# Nanobody substitutions at the surface of an archaeal L-threonylcarbamoyladenylate synthase

A helical aspartate, hydrogen-bonded by two consecutive residues of the starting nanobody, marks the site examined here on L-threonylcarbamoyladenylate synthase from Euryarchaeota. All structures and outcomes below are model predictions, and none has been tested by experiment.

Target sequence, possibly one domain of the enzyme: MKISVSITEAVDLLKHGDVVVYPTETVYGLGCDIYSKNAVKKIYEIKKRPSDKPLSIAVADFDTIEDLAFIPNRDILRILLSRPITVVLKKKRSVPDYITGNSNKIGIRLPQHPIAYDLIKNFGSPITSTSANISGGAPPKSIDQVMLDIPFIDGGVVSGIPSTVVDLIDKKIIRSGIDDDFVMNILKDFMRKI

Starting nanobody: QVQLQESGGGLVQAGGSLRLSCAASGRTDDIFRSGWFRQAPGKEREFVAAIWVNSGVANYADSVKGRFTISRDNAKNTVYLQMNSLKPEDTAVYYCAARDTDDESSGEWYWGQGTQVTVSS

A model of the two together, with the target as the first chain:
């Protein structure tokens, strides 16, 4: 049975190594403390996701990214993360290997939805950023579409349009989304100045 | 292995100030986050403040915002908690905490032994 929780209750769940469903401006996400190995294991089990497929992470404070990843261009990153874009960077060792499998890359998002922002800000540490569905299923845009029996913060109906995923190391779009043209223009400018 | 040693606790009157210190020794290069937690009698250990080593971004519990400041001296591997405008409800054992990139812990918190802070009314 799904249970609706407040942001405060969701923060307490995260602190205790539990999993929560939360809204973003794109889809509903499935979040846990990235530093709880057992909670991340629950994410993979819930999603039926292969353990070698990396998860992305969400942050609420741009400056913390310097602790998590190598930033090739701060201005470009700030522009990209001002939109519903997931940016792939070279990870630092502070990102646990069980988040990224054997990859040295990490996808990072700065969610634009006020509930997601407040959740992460109040928790004070990164959380997982993955859609709240079993792998291969449709990412949910409302609580009615979340088939998981997980506590949830109800943010109503969100867009349902997935974020663009851009690799800033290899300077290419990995996954198409709503902002592809914007991203391509930014990447062209970045490559010219190198 | 990393060892954490707290100092600076004691008895102080309400409205007063204390500065806690926590020195880290051993394998300190892998520490990426430092923090403070506290435990009052009969209560669960609660988060107070934490700071990221590289960015210096700090996070605070609501109950201490505006009164407490966390800072870190990276050259000395020492984290500080400046506690101002102390209240009797701040009375607790204060624990220094750290996260490192040790493969087995995967960034979980580990703890010092704690230092007592007592705020008299």
């Amino acid at each position: 049975m799904k249970i609706s929780v407040s942001i405060t209750e969701a923060v307490d769940l995260l602190k205790h190594g539990d999993v929560v469903v939360y809204p973003t401006e794109t889809v509903y996400g499935l979040g846990c403390d990235i530093y709880s190995k057992n909670a991340v294991k629950k994410i993979y089990e819930i999603k039926k996701r292969p353990s070698d497929k990396p998860l992305s992470i969400a942050v609420a404070d741009f400056d913390t990214i310097e602790d998590l990843a190598f930033i090739p261009n701060r201005d470009i990153l700030r522009i990209l993360l001002s939109r519903p874009i997931t940016v792939v960077l070279k990870k630092k060792r502070s990102v646990p290997d069980y988040i990224t499998g054997n990859s040295n890359k990490i996808g990072i998002r700065l969610p634009q939805h006020p509930i997601a922002y407040d959740l992460i800000k109040n928790f004070g540490s990164p959380i997982t950023s993955t859609s709240a569905n079993i792998s291969g299923g449709a990412p949910p845009k409302s609580i009615d579409q979340v088939m998981l029996d997980i506590p949830f913060i109800d943010g109503g109906v969100v867009s349902g349009i997935p974020s663009t995923v851009v690799d800033l190391i290899d300077k290419k779009i990995i996954r198409s989304g709503i902002d592809d043209d914007f991203v391509m223009n930014i990447l062209k400018d970045f490559m010219r100045k190198i | 292995q990393v060892q954490l040693q707290e100092s600076g606790g004691g008895l102080v009157q309400a409205g007063g100030s204390l500065r806690l210190s926590c020195a880290a020794s051993g394998r300190t290069d892998d520490i990426f986050r430092s923090g403070w937690f506290r435990q009052a009698p009969g209560k669960e250990r609660e988060f107070v403040a934490a700071i990221w080593v590289n960015s210096g971004v700090a996070n605070y519990a609501d109950s201490v915002k505006g009164r407490f400041t966390i800072s870190r001296d990276n050259a000395k591997n020492t984290v500080y908690l400046q506690m101002n405008s102390l209240k009797p409800e701040d009375t607790a054992v204060y624990y220094c905490a750290a996260r490192d990139t040790d493969d087995e812990s995967s960034g979980e918190w580990y703890w010092g032994q704690g230092t007592q802070v007592t705020v008299s009314s």

Numbering is sequential along each chain and follows no antibody scheme.

That aspartate, target Asp67, belongs to an acidic patch with Asp61, Asp63 and Glu66. The binder's CDR2 loop covers the patch with Trp52, Asn54, Ser55 and Val57. From CDR1, Asp30 forms a salt bridge with target Arg93, and Phe32 rests against target Tyr35 and Ser94. CDR3 also reaches Tyr35 and Arg93. Each round alters the best design so far and is compared with it.

## Round 1: p.Phe32Val/p.Val57Arg/p.Thr101Tyr

The predicted effect of p.Phe32Val/p.Val57Arg/p.Thr101Tyr is much weaker binding. No reliable pose emerges. Binder Phe32 gives up the ring that meets target Tyr35, while longer side chains replace Val57, against target Asp61, Asp63 and Thr64, and Thr101, hydrogen-bonded to target Arg93. Arginine might seem suited to the acidic patch, but its effect cannot be separated from the others.

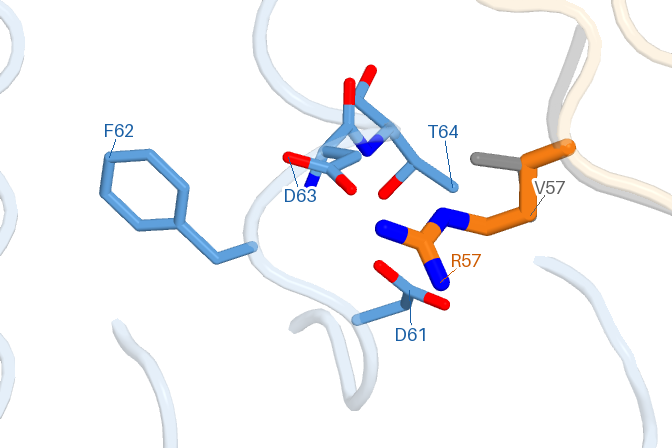
p.Val57Arg overlaid on the earlier pose near target Asp61, Asp63 and Thr64, with the old side chain gray, the new one orange and target residues blue. These views use one predicted model apiece and draw its polar contacts as dashes; the text goes by what most predictions agree on, which may be fewer bonds.

## Round 2: p.Ser106Val

Due to p.Ser106Val, the predicted interaction is severely undermined. Binder Ser106, in CDR3, only grazes target Tyr35, Lys37, Pro96 and Tyr98, yet the valine variant cannot be placed with confidence. Such faint contacts do not explain so large a loss.

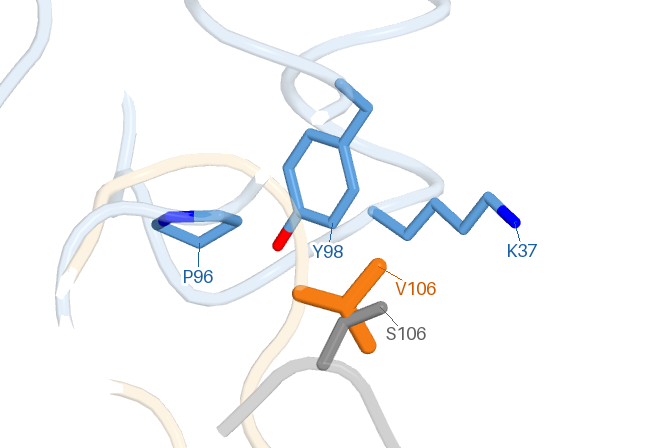
p.Ser106Val superposed on the earlier pose, beside target Lys37, Pro96 and Tyr98.

## Round 3: p.Arg33Tyr/p.Thr101Asp/p.Gly107Arg

With p.Arg33Tyr/p.Thr101Asp/p.Gly107Arg, modelled binding suffers greatly. The complex has no dependable arrangement. Binder Arg33 previously hydrogen-bonds to the backbone of target Gly124, and Gly107 skims target Tyr35. Asp101 could in principle pair with target Arg93, but any benefit may be outweighed, for instance by the bulk added at 107.

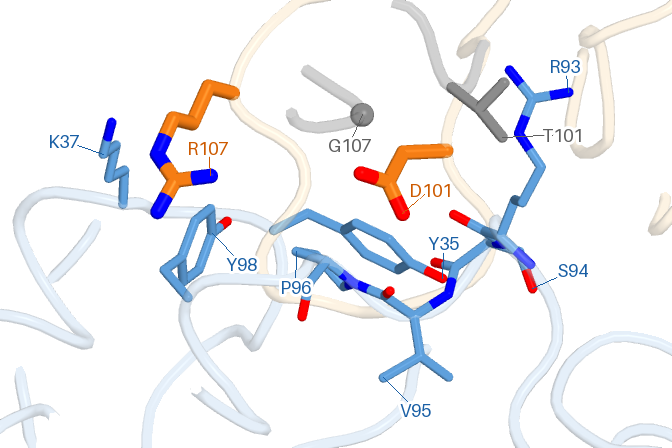
p.Gly107Arg and p.Thr101Asp overlaid on the earlier pose, near target Tyr35, Arg93 and Tyr98.

## Round 4: p.Arg33Asp/p.Val53Ile/p.Glu108Pro

The computed binding change for p.Arg33Asp/p.Val53Ile/p.Glu108Pro is a large decrease. The pose becomes uncertain. Aspartate reverses the charge at binder position 33 and cannot donate arginine's hydrogen bond to target Gly124. Binder Val53 and Glu108 only brush target Asp67 and Tyr35, respectively, although proline could reshape CDR3.

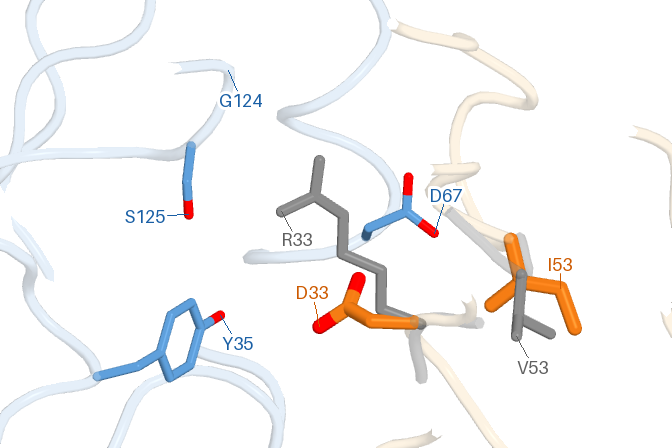
p.Arg33Asp and p.Val53Ile superposed on the earlier pose, with target Tyr35, Asp67 and Gly124.

## Round 5: p.Phe32Ile/p.Val53Ser/p.Ser55Asp

As for p.Phe32Ile/p.Val53Ser/p.Ser55Asp, the binder is expected to bind far worse. No credible complex results. Binder Ser55 hydrogen-bonds to target Asp67 through both backbone and side chain, so an aspartate here would plausibly be repelled. Losing the Phe32 ring, or the valine at 53, may also contribute.

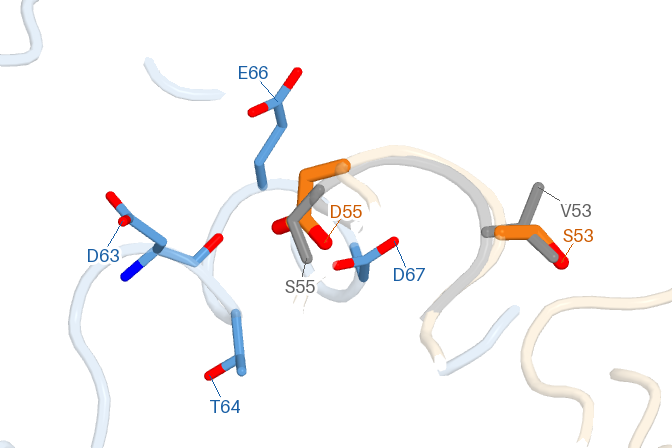
p.Ser55Asp and p.Val53Ser overlaid on the earlier pose, beside target Asp63, Glu66 and Asp67.

## Round 6: p.Asp29Ser/p.Thr101Ala

The expected effect of p.Asp29Ser/p.Thr101Ala is stronger binding. Binder position 29, in CDR1, has no lasting target contact before or after. Ala101 gives up threonine's hydrogen bond to target Arg93 but still lies against it, which suggests that bond is dispensable. The contacts do not account for the gain. Both changes are carried forward.

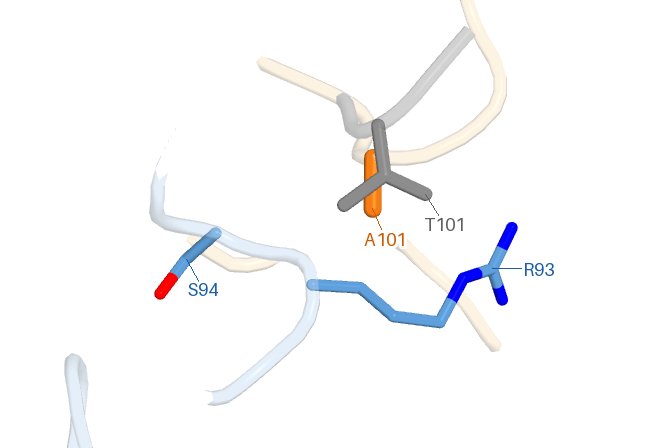
p.Thr101Ala next to target Arg93 and Ser94.

## Round 7: p.Arg33Leu/p.Ser55Phe/p.Ala101Val

Due to p.Arg33Leu/p.Ser55Phe/p.Ala101Val, the modelled interaction is badly undermined. Its geometry is no longer well defined. Phenylalanine brings a large nonpolar ring to where binder Ser55 nestles among target Asp63, Glu66 and Asp67, a probable mismatch. Leu33 also lacks a side-chain donor for target Gly124, and Val101 adds bulk beside target Arg93.

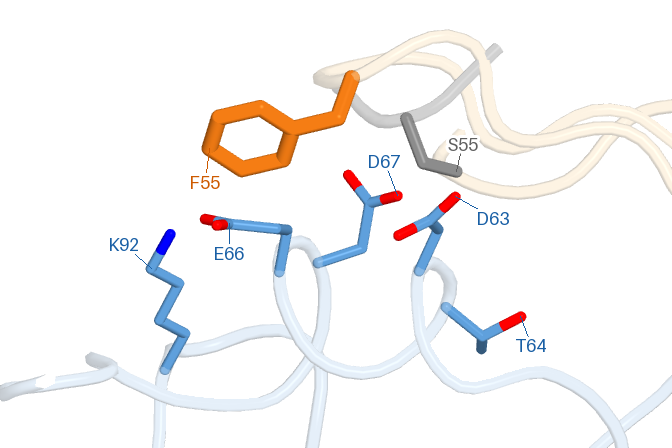
p.Ser55Phe with target Asp63, Glu66, Asp67 and Lys92.

## Round 8: p.Ser55Gly

In the case of p.Ser55Gly, predicted binding suffers. Binder Gly55 keeps the backbone hydrogen bond to target Asp67 but loses the side-chain bond and the packing against Asp63 and Glu66. Binder Val53 and Asn54 each gain a bond to Asp67, while Trp52 loses contact with target Tyr35 and Leu68. The serine side chain thus appears to help seat the whole loop.

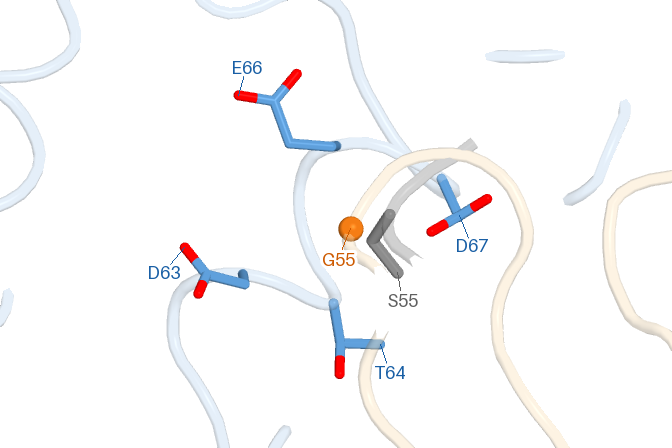
p.Ser55Gly beside target Asp63, Thr64, Glu66 and Asp67.

## Round 9: p.Arg99Tyr

For p.Arg99Tyr, the model predicts a decrease in binding. Both arginine and tyrosine at this CDR3 position lie against target Tyr35, so the contacts leave the loss unexplained. A flexible, positively charged side chain may suit the target's ring better than a second ring does.

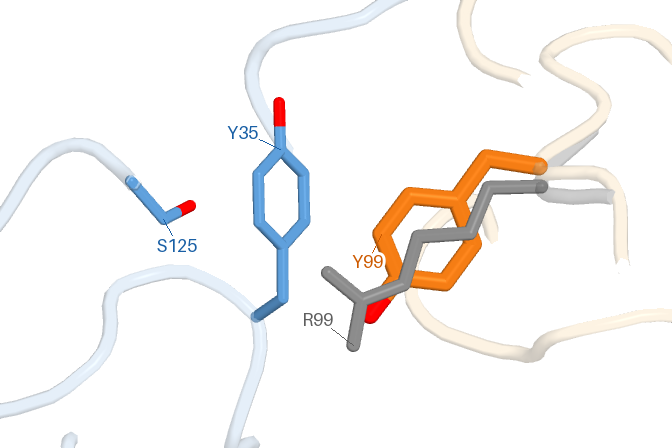
p.Arg99Tyr with target Tyr35 and Ser125.

## Round 10: p.Asn54Ser/p.Asp103Pro/p.Ser106Val

As for p.Asn54Ser/p.Asp103Pro/p.Ser106Val, the binder is predicted to bind better. Binder Ser54 retains the backbone bond to target Asp67 and now sits against Glu66 and Asp67. Pro103 grazes target Arg93, where aspartate had no steady contact, and Val106 settles onto target Ser94 and Pro96. The same valine fares very poorly alone in round 2, so its effect seems to depend on context, perhaps on proline stiffening CDR3. All three changes are kept, with no single one credited.

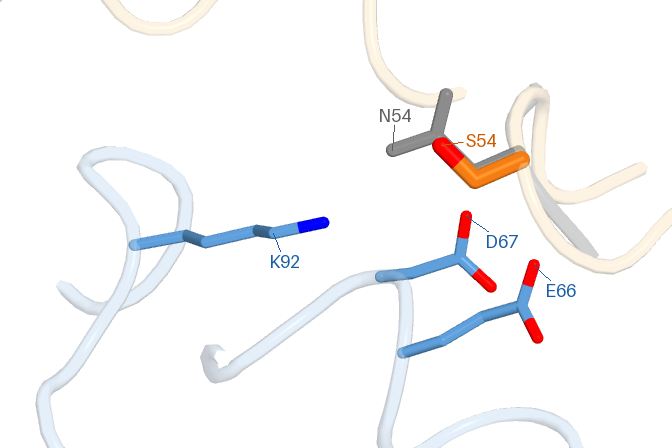
p.Asn54Ser near target Glu66, Asp67 and Lys92.

## Round 11: p.Arg27Lys/p.Ser55Asp

The predicted effect of p.Arg27Lys/p.Ser55Asp is far weaker binding. The model finds no convincing pose. The change at binder position 27 conserves charge at a CDR1 residue without steady target contact. Suspicion therefore falls on Asp55, which, as in round 5, would put a carboxylate against target Asp63, Glu66 and Asp67.

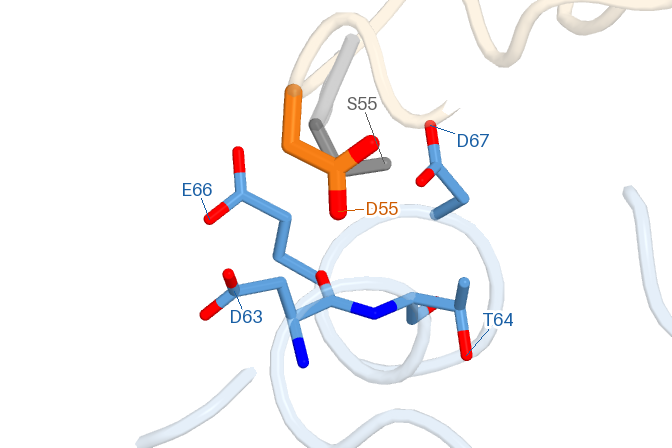
p.Ser55Asp superposed on the earlier pose, among target Asp63, Glu66 and Asp67.

## Round 12: p.Arg33Gln

After p.Arg33Gln, the computed interaction is essentially undisturbed. Binder Gln33 loses the hydrogen bond to the backbone of target Gly124, and Trp52 slips off target Thr64. The bond therefore seems inessential, and its loss alone is unlikely to explain rounds 3, 4 and 7. Arg33 stays.

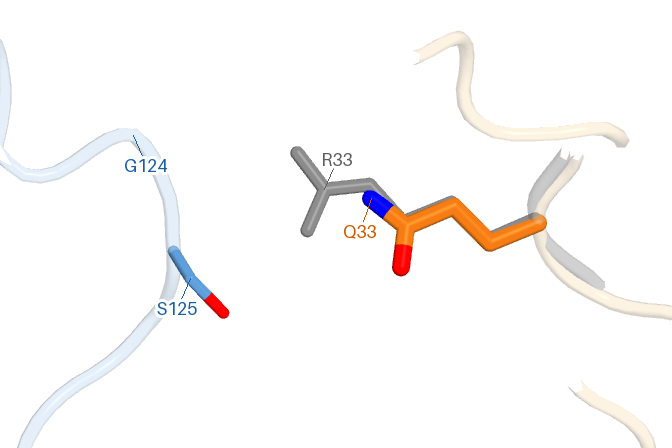
p.Arg33Gln beside target Gly124 and Ser125.

## Round 13: p.Ser54Asn/p.Val57Tyr

With p.Ser54Asn/p.Val57Tyr, expected binding suffers. Binder Tyr57 gains hydrogen bonds to target Asp61 and Lys121 but loses valine's contact with Asp63, and the restored Asn54 no longer meets target Glu66. Binder Ser55, Asn59 and Val106 also lose contact with target Asp63, Gly124 and Ser94, respectively. The new bonds apparently do not repay the looser fit.

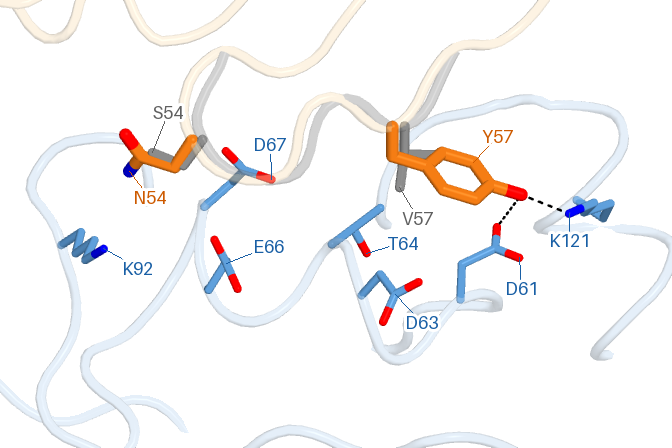
p.Val57Tyr and p.Ser54Asn with target Asp61, Asp63, Glu66, Asp67 and Lys121.

## Round 14: p.Asp100Ile

The predicted binding change for p.Asp100Ile is an increase. Neither residue at this CDR3 position makes steady contact with the target, so the gain is presumably indirect. Isoleucine may favor a suitable loop shape, or removing a negative charge may ease the approach to an acidic site. Ile100 joins the best design so far.

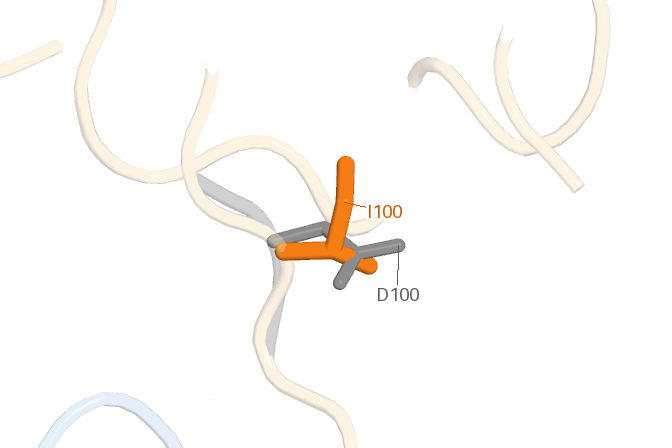
p.Asp100Ile, with no target residue close enough to be drawn.

## Round 15: p.Arg27Glu/p.Ser55Asn/p.Asp102Phe

As for p.Arg27Glu/p.Ser55Asn/p.Asp102Phe, the binder ends up with much poorer modelled binding. Binder Arg27 by now lies near target Arg93, and glutamate removes that like-charge pairing without forming a salt bridge. Phe102 loses aspartate's faint contact with Arg93. Asn55 bonds to the backbone of target Asp63 and abandons both bonds to Asp67. This is plausibly the main cost, although binder Ser54 gains one bond to Asp67.

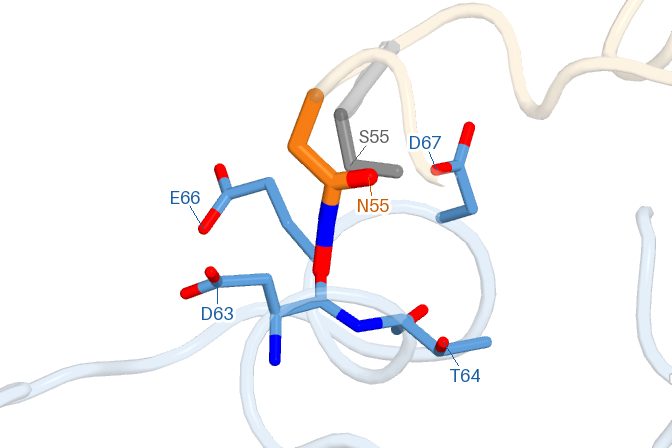
p.Ser55Asn near target Asp63, Thr64, Glu66 and Asp67.

## Round 16: p.Ala101Ser/p.Gly107Ser

The expected effect of p.Ala101Ser/p.Gly107Ser is that binding gets neither stronger nor weaker. Binder Ser101 stays against target Arg93 but lacks the backbone hydrogen bond that Ala101 makes at this stage. Ser107 packs against target Tyr35 and Tyr98, where glycine merely skims Tyr35. The loss and gain may cancel, and neither change is retained.

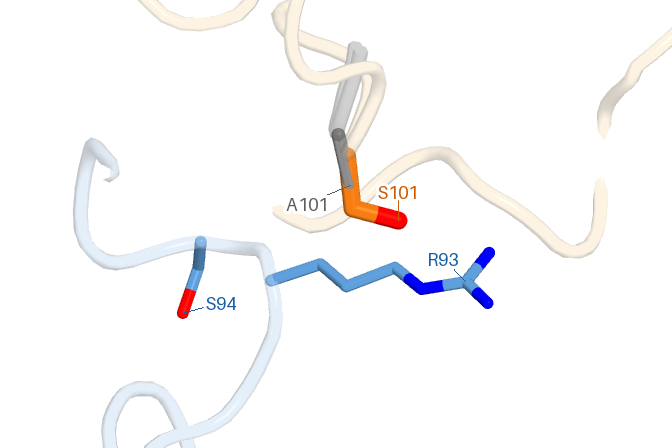
p.Ala101Ser beside target Arg93 and Ser94.

## Round 17: p.Ser54Pro/p.Ser55Pro/p.Val57Met

Due to p.Ser54Pro/p.Ser55Pro/p.Val57Met, the predicted interaction is heavily undermined. No trustworthy pose remains. Proline has no backbone amide hydrogen, so binder positions 54 and 55 can no longer donate bonds to target Asp67, and the CDR2 turn may distort. Met57 also lengthens the side chain facing target Asp61, Asp63 and Thr64.

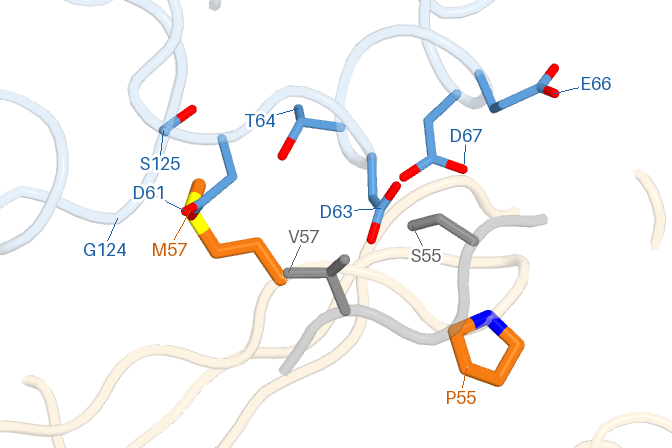
p.Val57Met and p.Ser55Pro overlaid on the earlier pose, near target Asp61, Asp63, Thr64 and Asp67.

## Round 18: p.Arg99Phe/p.Asp102Glu/p.Val106Gln

On the matter of p.Arg99Phe/p.Asp102Glu/p.Val106Gln, computed binding suffers sharply. Binder Phe99 still meets target Tyr35, but Gln106 trades valine's contacts with Tyr35, Ser94 and Pro96 for one with target Ser36. Glu102 loses touch with target Arg93.

CDR3 appears to shift. Binder Ala101 gains contact with Tyr35 but loses its backbone bond to Arg93, while Pro103 forms a backbone bond with target Asp97 and Glu104 comes unfavorably close to that acid. Elsewhere, binder Asn59 leaves target Gly124 and Arg27 moves away from Arg93. The individual contributions cannot be separated.

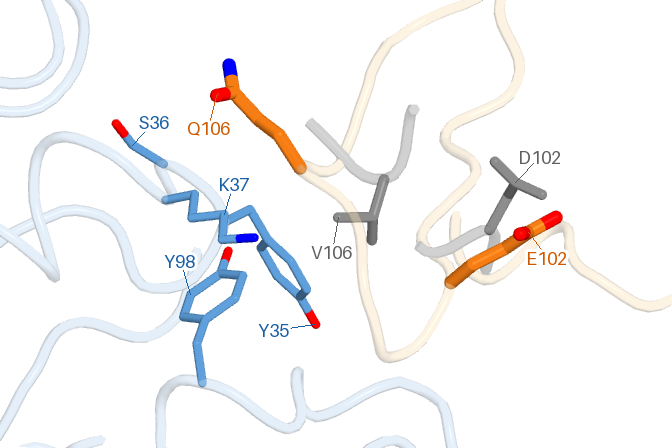
p.Val106Gln and p.Asp102Glu near target Tyr35, Ser36, Lys37 and Tyr98, with the earlier binder overlaid on the new pose.

## The resulting design

The best design overall comes from round 14 and carries p.Asp29Ser/p.Asn54Ser/p.Asp100Ile/p.Thr101Ala/p.Asp103Pro/p.Ser106Val. It is predicted to bind far better than the starting nanobody, with a confidently modelled interface.

Final sequence: QVQLQESGGGLVQAGGSLRLSCAASGRTSDIFRSGWFRQAPGKEREFVAAIWVSSGVANYADSVKGRFTISRDNAKNTVYLQMNSLKPEDTAVYYCAARIADPESVGEWYWGQGTQVTVSS

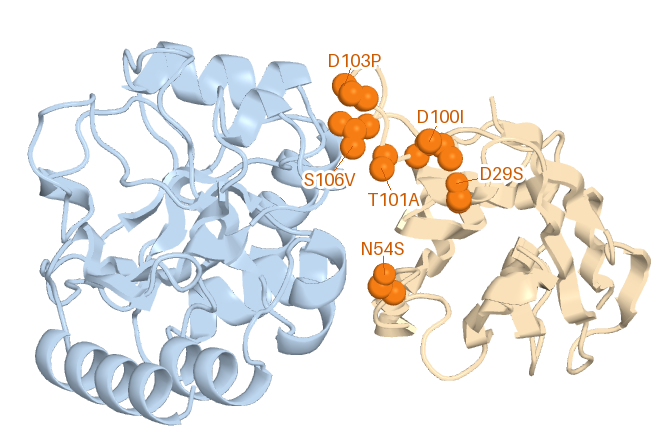
The whole final complex, with the target pale blue, the binder pale orange and the side chains that differ from the start as orange spheres.

## What the target wants from a binder

At the acidic helix, the predictions favor a compact CDR2 that donates hydrogen bonds to target Asp67. Serine at binder position 55 is best supported, since it bonds through both backbone and hydroxyl and every variant replacing it fares worse. Ser54 and Val57 fit closely alongside, while Trp52 covers target Thr64, Asp67, Leu68 and Pro126.

Around target Tyr35, Ser94 and Pro96, the favored design presents aromatic Phe32, positively charged Arg99 and, in the remodelled CDR3, nonpolar Val106. Target Arg93 takes a salt bridge from binder Asp30 and packs against a small residue at 101. Binder position 33 tolerates glutamine, and isoleucine is preferred to aspartate at 100 despite making no steady contact.

The predictions argue against removing the side chain at 55 or placing an aromatic ring at 99. With less certainty, because these changes occur only in combination, they also disfavor acid or bulk at 55, proline at 54 and 55, larger residues at 57 and smaller ones at 32.